Antibody variants against a hotdog fold thioesterase

The surface covered by this antibody was a stretch of beta sheet, with neighbouring loops and helices, on a hotdog fold thioesterase from Natrialbaceae. All structures and binding effects described here were computed, and none was measured.

Here is the target: MTDDVDAAREHIRADPFCGTLGIDFATIEPGYAETTLTVTEDVVNFNGKLHGAVIFALADAAAAAATQADGQTVVGIETNTSFLSAAEPGDTLIATARIIHESSQLNGTRVVVEKEDGTQIAMFRVRGYRIE

And here is the starting antibody Fv: VH: QVQLVESGGVVVQPGGSLRLSCAASGFTFSDYFMHWVRQAPGKGLEWVSLISGSEGATHYSDSVKGRFTISRDNSKNSLYLQMNSLRTEDTALYYCAKTGEPRSSFWVIDAWGQGTLVTVSS VL: QSVLTQPPSASGTPGQRVTISCSGSSADFGDEDVNWYQHLPGTAPKLLIYSNDERASGVPDRFSGSKSGTSASLAISGLQSEDEADYYCAAVGFTNTVVFGGGTKLTVL

Predicted complex (target, then binder):
């Protein structure tokens, strides 16, 4: 158990796209994960706010980590994102993912994206399909 | 076979500090989220805090946030609650609690200790 | 702060069916699974129902749970004197905090 989860954590933390965006995996547990981002000028949109696509990536990475921390492969098949507040350069965001329901091959994962002060930035849900 | 034994509950004055401990046995401690839940005299159950199995994620109820710190030592199979700036409303029986199966449902509590009584009074 | 509302009391006679409700806001609890706990005075609480309707190990089948939207229900059929206890629903709020309902004291008459 511990060795398999440690191997999955190492694999997940090596995500090259998250590395490019500056997304860190703060916590990876079976069914629960946290990712973080400190917003830089490189990830803002043309209005100077954190890009919605980067908010999506932060949340999606947390969901992927939560569902695959035990070594299973899970593919996202449907997502829903509600953008609630903007974020700006200098803000630190945390995305907290947990599995909210699970069957033999399907799961649902909720992610809440917040600033450090508790301001809600986005709500994200993903339906995943376990392929192994 | 699962056993959770809390200790450290005593009478303390308002504004004081206290550390609770919980000794765990009968399961692989680091695999499970752990919780503190309390019950004030004549009141219902109130969730206090949780901590993740191995990577130290924590969450707190609003009533204790900033005053209480949950921690664990997986090498000692032990859970802790550091309580600072105690108030009379913190008087309660404090339960150590373990999540059940599946482990991915970190909020499904299936095993509880007997509790340790904290009394905050002058 | 998120709140789960239960009636403060319920009663029944042996053999009857009793239902205990639990409700929360749709903003916080519409998708959330609900658990139910039994608490006999002087003992540790006991998990009865998880994931809305799954009985925990060793729980008699006369206990059942259900959920529709933000409203959940614990039903006890064939009520027995040992069922006299406090009953709590619980769920997780959006901020990953566990919330217990206020509790329902069940009296067996």

We will label antibody residues heavy or light, so any residue without that label belongs to the target. Numbering runs sequentially along each chain and follows no antibody scheme.

In the starting model, the heavy chain gathered around the target's Glu29 and Tyr32, while the light chain faced Arg98, Arg110 and Arg125. That design was our first running best.

The first variant, heavy R103Q + light E32R, gave a predicted loss. Heavy Arg103 had rested against Met1, and the glutamine only grazed the target. Light Glu32 had formed salt bridges with Arg98 and Arg110, whereas arginine found no lasting partner, and the bridge from light Asp31 to Arg125 also went. A positive charge facing arginines was a plausible cause, but the two edits could not be separated.

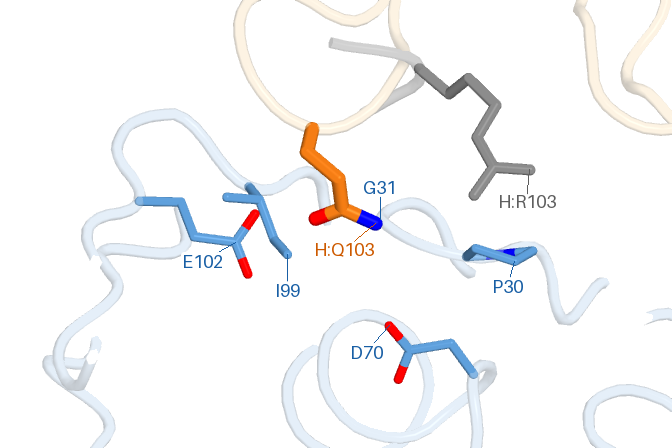
Heavy R103Q near Pro30, Asp70 and Glu102, with the old binder laid onto the new pose, the old side chain gray, the new one orange and target residues blue. Throughout, dashed lines are the polar contacts of just the one model drawn; the text counts only contacts that most of the models share.

Heavy R103G, on its own, was predicted to destabilize the complex. The contact with Met1 disappeared, and the antibody adopted a different pose, with the glycine just brushing Gly118 and Gln120. Removing the side chain and freeing the backbone may have loosened CDR-H3.

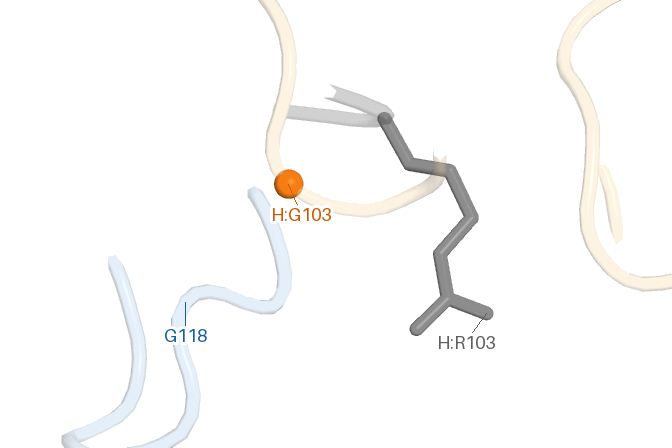
Heavy R103G near Gly118, with the old binder laid onto the new pose.

Heavy F33G + light N96G brought a large predicted loss. Heavy Phe33 had lain against Glu29 and Tyr32, and light Asn96 had hydrogen-bonded to Arg98. With both side chains gone, the antibody could not be placed reliably, and we cannot say which removal mattered more.

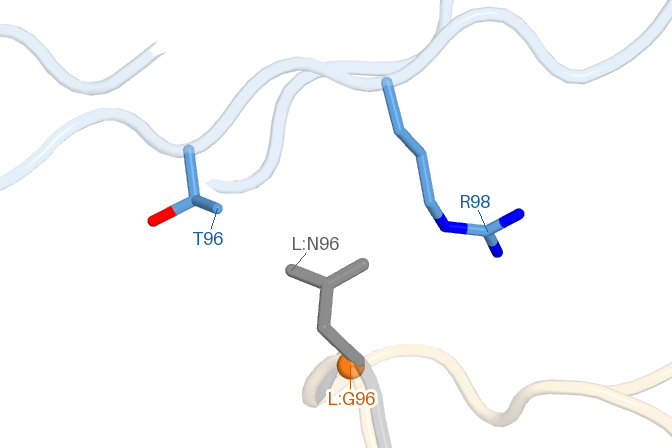
Light N96G beside Thr96 and Arg98, laid onto the earlier design's pose.

With light D28Y came a predicted gain. The aspartate had only skimmed Arg110. Tyrosine lay against Arg110 and Met123 and hydrogen-bonded to Arg98, while its backbone bonded to Arg110. A broad ring with a polar tip seemed to suit these long side chains, and this variant became the running best.

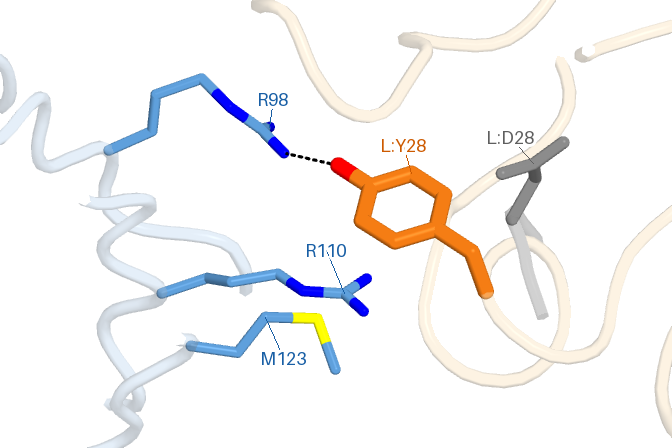
Light D28Y with Arg98, Arg110 and Met123.

Heavy E55Y was predicted to destabilize the complex. The glutamate, in CDR-H2, had formed salt bridges with Arg9 and Arg13 and a hydrogen bond to the backbone of Ile28. Tyrosine gave those up, although it bonded to Arg9 and touched Ile28 and Glu29, and heavy His59 lost a bond to Glu34. The ring apparently could not make up for the missing charge.

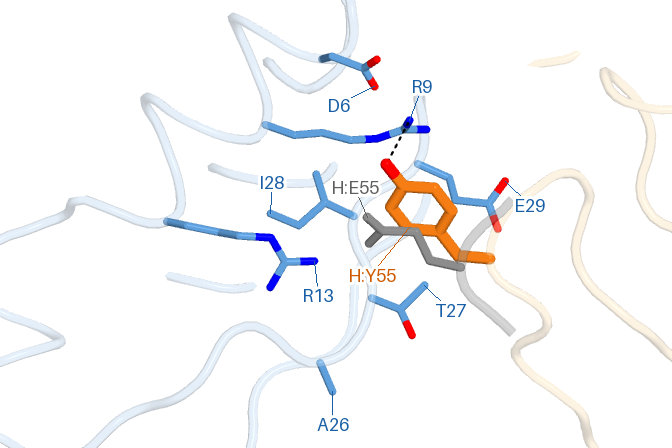
Heavy E55Y among Arg9, Arg13, Ile28 and Glu29.

Heavy W107Q, in CDR-H3, was predicted to stabilize the complex. Tryptophan had leaned on Tyr32 and Arg98, whereas glutamine hydrogen-bonded to the backbone of Ile99. Heavy Ser105 now met Tyr32, though heavy Phe33 lost touch with Glu29. A slim amide that could reach the strand's backbone was probably more useful here than bulk. The edit joined light D28Y in the running best.

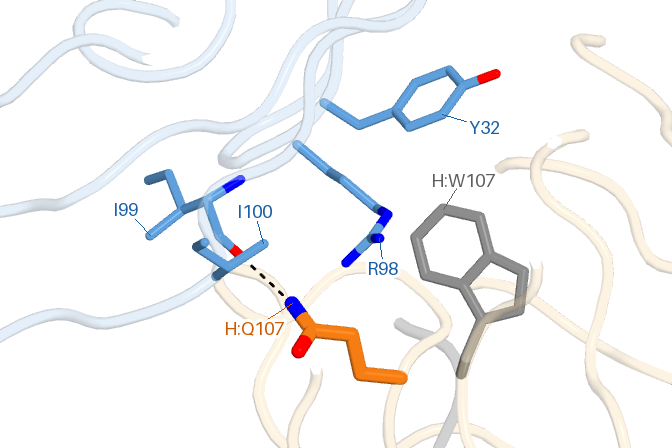
Heavy W107Q with Tyr32, Arg98 and Ile99.

For heavy G56W + heavy F106I, the result was a large predicted loss. Heavy Gly56 had sat at the fringe of Glu29, and heavy Phe106 had pressed against Tyr32 and Arg98. No trustworthy pose emerged afterwards. Crowding in CDR-H2, removal of the aromatic ring in CDR-H3, or both could have been responsible.

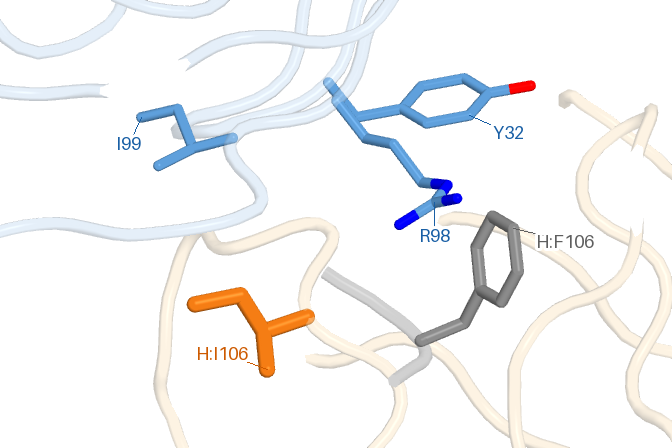
Heavy F106I near Tyr32, Arg98 and Ile99, laid onto the earlier design's pose.

Heavy A57I was predicted to destabilize the complex greatly. Isoleucine touched Thr27 and Tyr32, just as alanine had, so look at its neighbours. Heavy Gly53 and heavy Ser54 lost their backbone hydrogen bonds to Glu29, and heavy Ser52 no longer nestled against it. The larger, branched side chain probably pushed the loop off that glutamate.

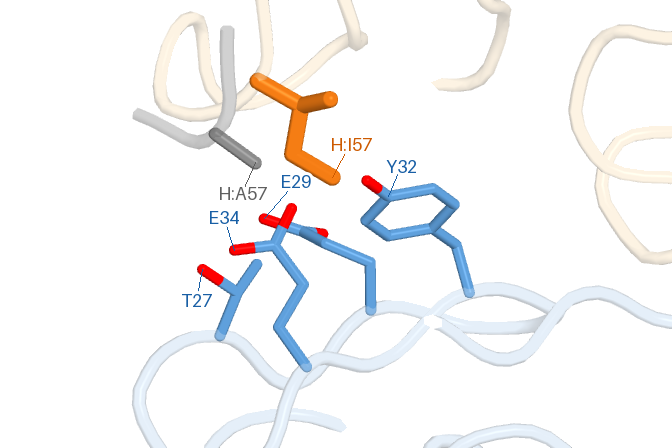
Heavy A57I with Thr27, Glu29 and Tyr32.

Heavy R103Y produced a predicted loss. In the running best at this stage, the arginine formed salt bridges with Asp70 and Glu102, hydrogen-bonded to Gln72 and the backbone of Thr67, and lay against Pro30. Tyrosine kept no consistent contact, which suggested that this acidic patch favored a long, positive side chain.

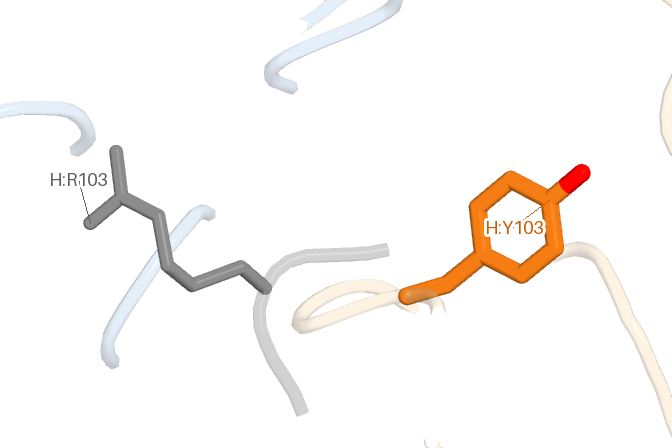
Heavy R103Y, with the old binder laid onto the new pose and no target residue close enough to draw.

Heavy S54K left predicted binding about unchanged. The backbone bond to Glu29 survived. Lysine added contact with Arg9 but brought like charges together, and heavy Arg103 lost its bond to Thr67. These effects may have cancelled, and the running best kept its serine.

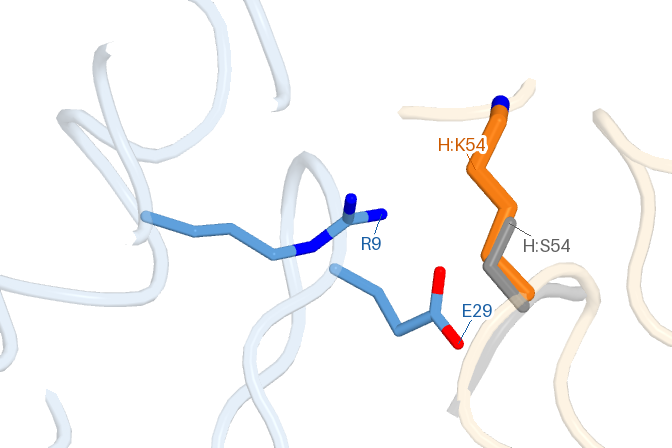
Heavy S54K with Arg9 and Glu29.

At the same position, heavy S54D gave a large predicted loss. Where serine had offered its backbone to Glu29, the aspartate variant had no dependable pose to inspect. Since lysine was tolerated, size was an unlikely explanation, and repulsion from Glu29 a more reasonable one.

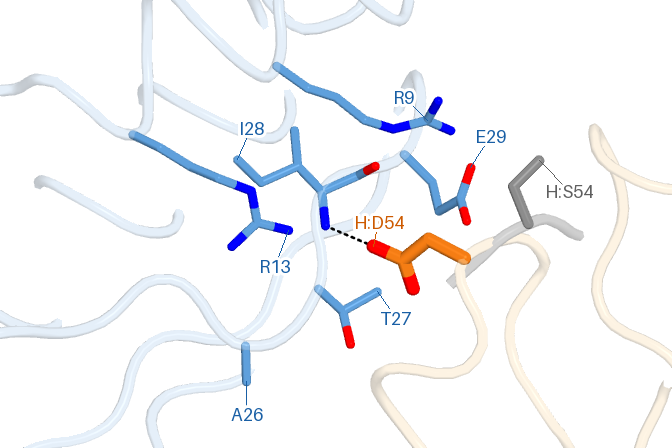
Heavy S54D with Arg9, Arg13 and Glu29.

Heavy R103A was predicted to destabilize the complex severely. No convincing placement was found, and a methyl group could not reproduce the arginine's salt bridges to Asp70 and Glu102. Together with the glycine and tyrosine variants, this pointed to a need for both reach and charge.

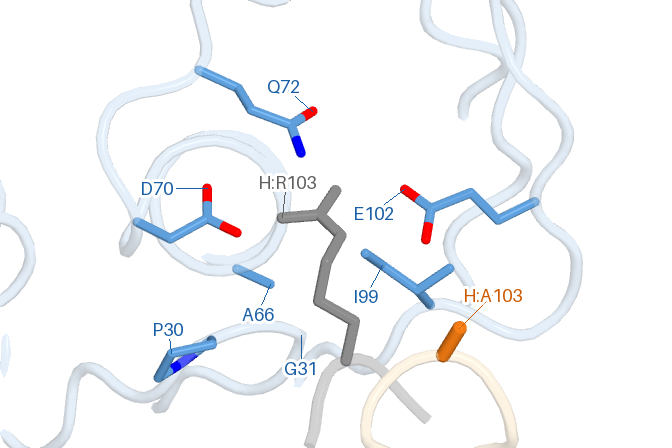
Heavy R103A near Asp70, Gln72 and Glu102, laid onto the earlier design's pose.

Light V92L, in CDR-L3, led to a predicted loss. Both side chains touched Arg98, and light Asp31 gained a backbone bond to Arg110. In the other chain, however, heavy Gln107 lost its bond to Ile99, heavy Arg103 its bond to Gln72, and heavy Ser105 its contact with Tyr32. The longer leucine may have nudged CDR-H3 aside.

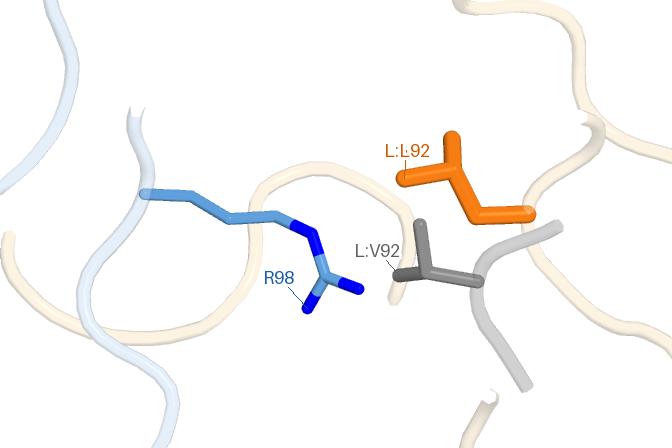
Light V92L beside Arg98.

Heavy T99G + light Y28D yielded a predicted gain. Light position 28 returned to aspartate, trading the tyrosine's contacts for a salt bridge with Arg110. Heavy position 99 had no persistent target contact before or after, so any effect there was presumably through loop shape. Some contacts elsewhere lapsed, including that of heavy Arg103 with Gln72. The contacts did not fully explain the gain, and neither edit could take sole credit. Both entered the running best.

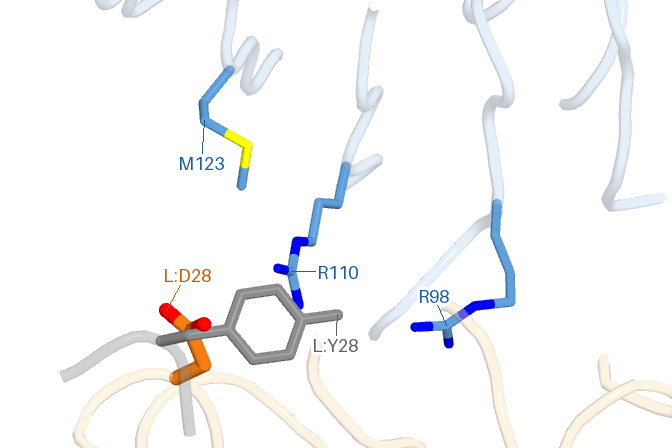
Light Y28D with Arg98, Arg110 and Met123.

Heavy G53Y caused a large predicted loss. Glycine had bonded to Glu29 through its backbone, while tyrosine merely brushed Pro30 in a shifted pose. The light chain picked up contacts, but heavy Ser54 lost its backbone bond to Glu29, heavy Glu55 its bridge to Arg13, and heavy Phe33 its contact with Tyr32. This turn seemed to have no room for a ring.

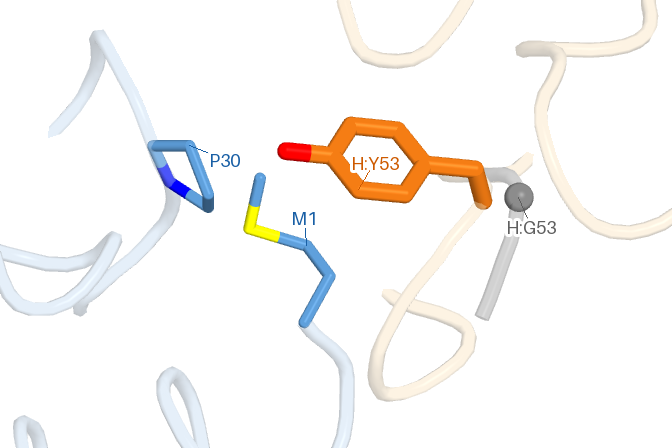
Heavy G53Y near Met1 and Pro30, with the old binder laid onto the new pose.

Light V92L, now made on the newer running best, was predicted to destabilize the complex. Leucine kept the contact with Arg98, and heavy His59 gained a bond to Glu34, but heavy Gln107 again lost its bond to Ile99. Seeing that in both backgrounds strengthened the idea that leucine disturbed CDR-H3.

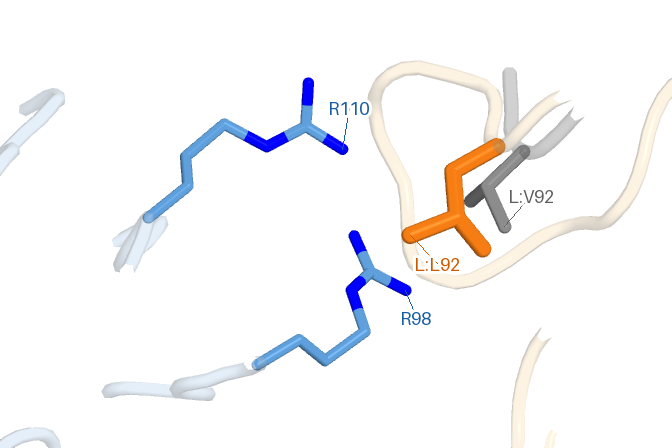
Light V92L with Arg98 and Arg110.

From heavy F33R came a large predicted loss. The phenylalanine in CDR-H1 had rested on Tyr32, which arginine only grazed. Heavy Ser52 lost its packing against Glu29 and heavy Gln107 its bond to Ile99, despite new contacts from heavy Ser54 and heavy Arg103. A flexible, charged side chain was apparently a poor substitute for the ring.

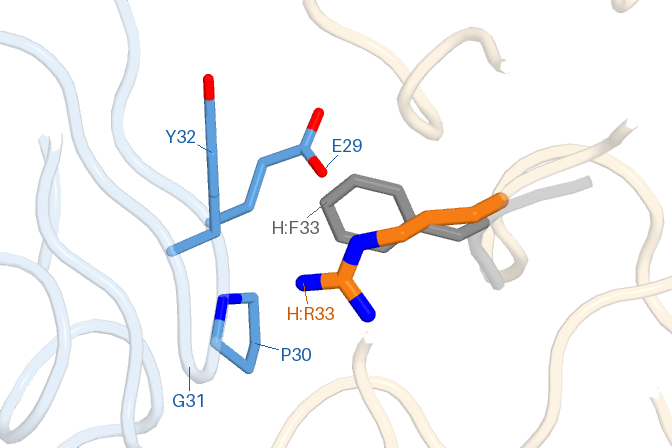
Heavy F33R with Glu29, Pro30, Gly31 and Tyr32.

The overall best was therefore the design reached with heavy T99G + light Y28D. Because light position 28 had come back to aspartate, it differed from the start only by heavy T99G + heavy W107Q. It showed a large predicted gain over the start, and its interface was modelled with confidence.

Here is its sequence: VH: QVQLVESGGVVVQPGGSLRLSCAASGFTFSDYFMHWVRQAPGKGLEWVSLISGSEGATHYSDSVKGRFTISRDNSKNSLYLQMNSLRTEDTALYYCAKGGEPRSSFQVIDAWGQGTLVTVSS VL: QSVLTQPPSASGTPGQRVTISCSGSSADFGDEDVNWYQHLPGTAPKLLIYSNDERASGVPDRFSGSKSGTSASLAISGLQSEDEADYYCAAVGFTNTVVFGGGTKLTVL

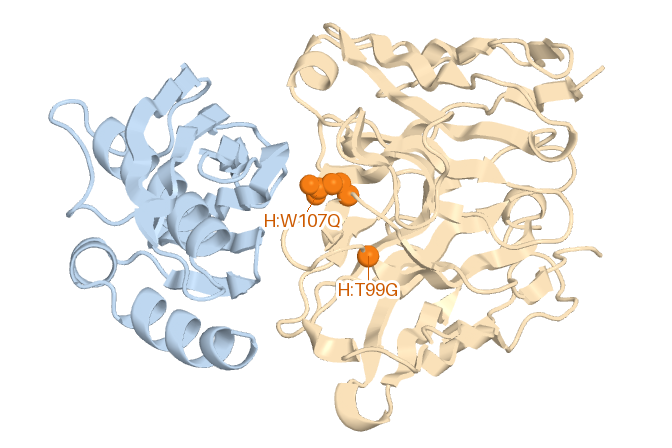
The whole final complex, with the target pale blue, the binder pale orange and the side chains that differ from the start as orange spheres.

So what did this target want from a binder? The predictions favored a compact CDR-H2, with heavy Ser52 and the backbones of heavy Gly53 and heavy Ser54 holding Glu29, and a small heavy Ala57 alongside. They favored aromatic rings against Tyr32, from heavy Phe33 and, less certainly, heavy Phe106. Heavy Gln107 supplied a polar side chain for the backbone of Ile99, and light Val92 a modest hydrophobic one for Arg98.

The favored charges complemented each patch: heavy Glu55 for Arg9 and Arg13, heavy Arg103 for Asp70 and Glu102, and acids at light positions 28, 31 and 32 for the cluster of Arg98, Arg110 and Arg125, although tyrosine also served at light 28. The predictions argued against extra bulk at heavy 53, heavy 57 or light 92, an acid at heavy 54, and giving up the ring at heavy 33 or the charges at heavy 55 and heavy 103.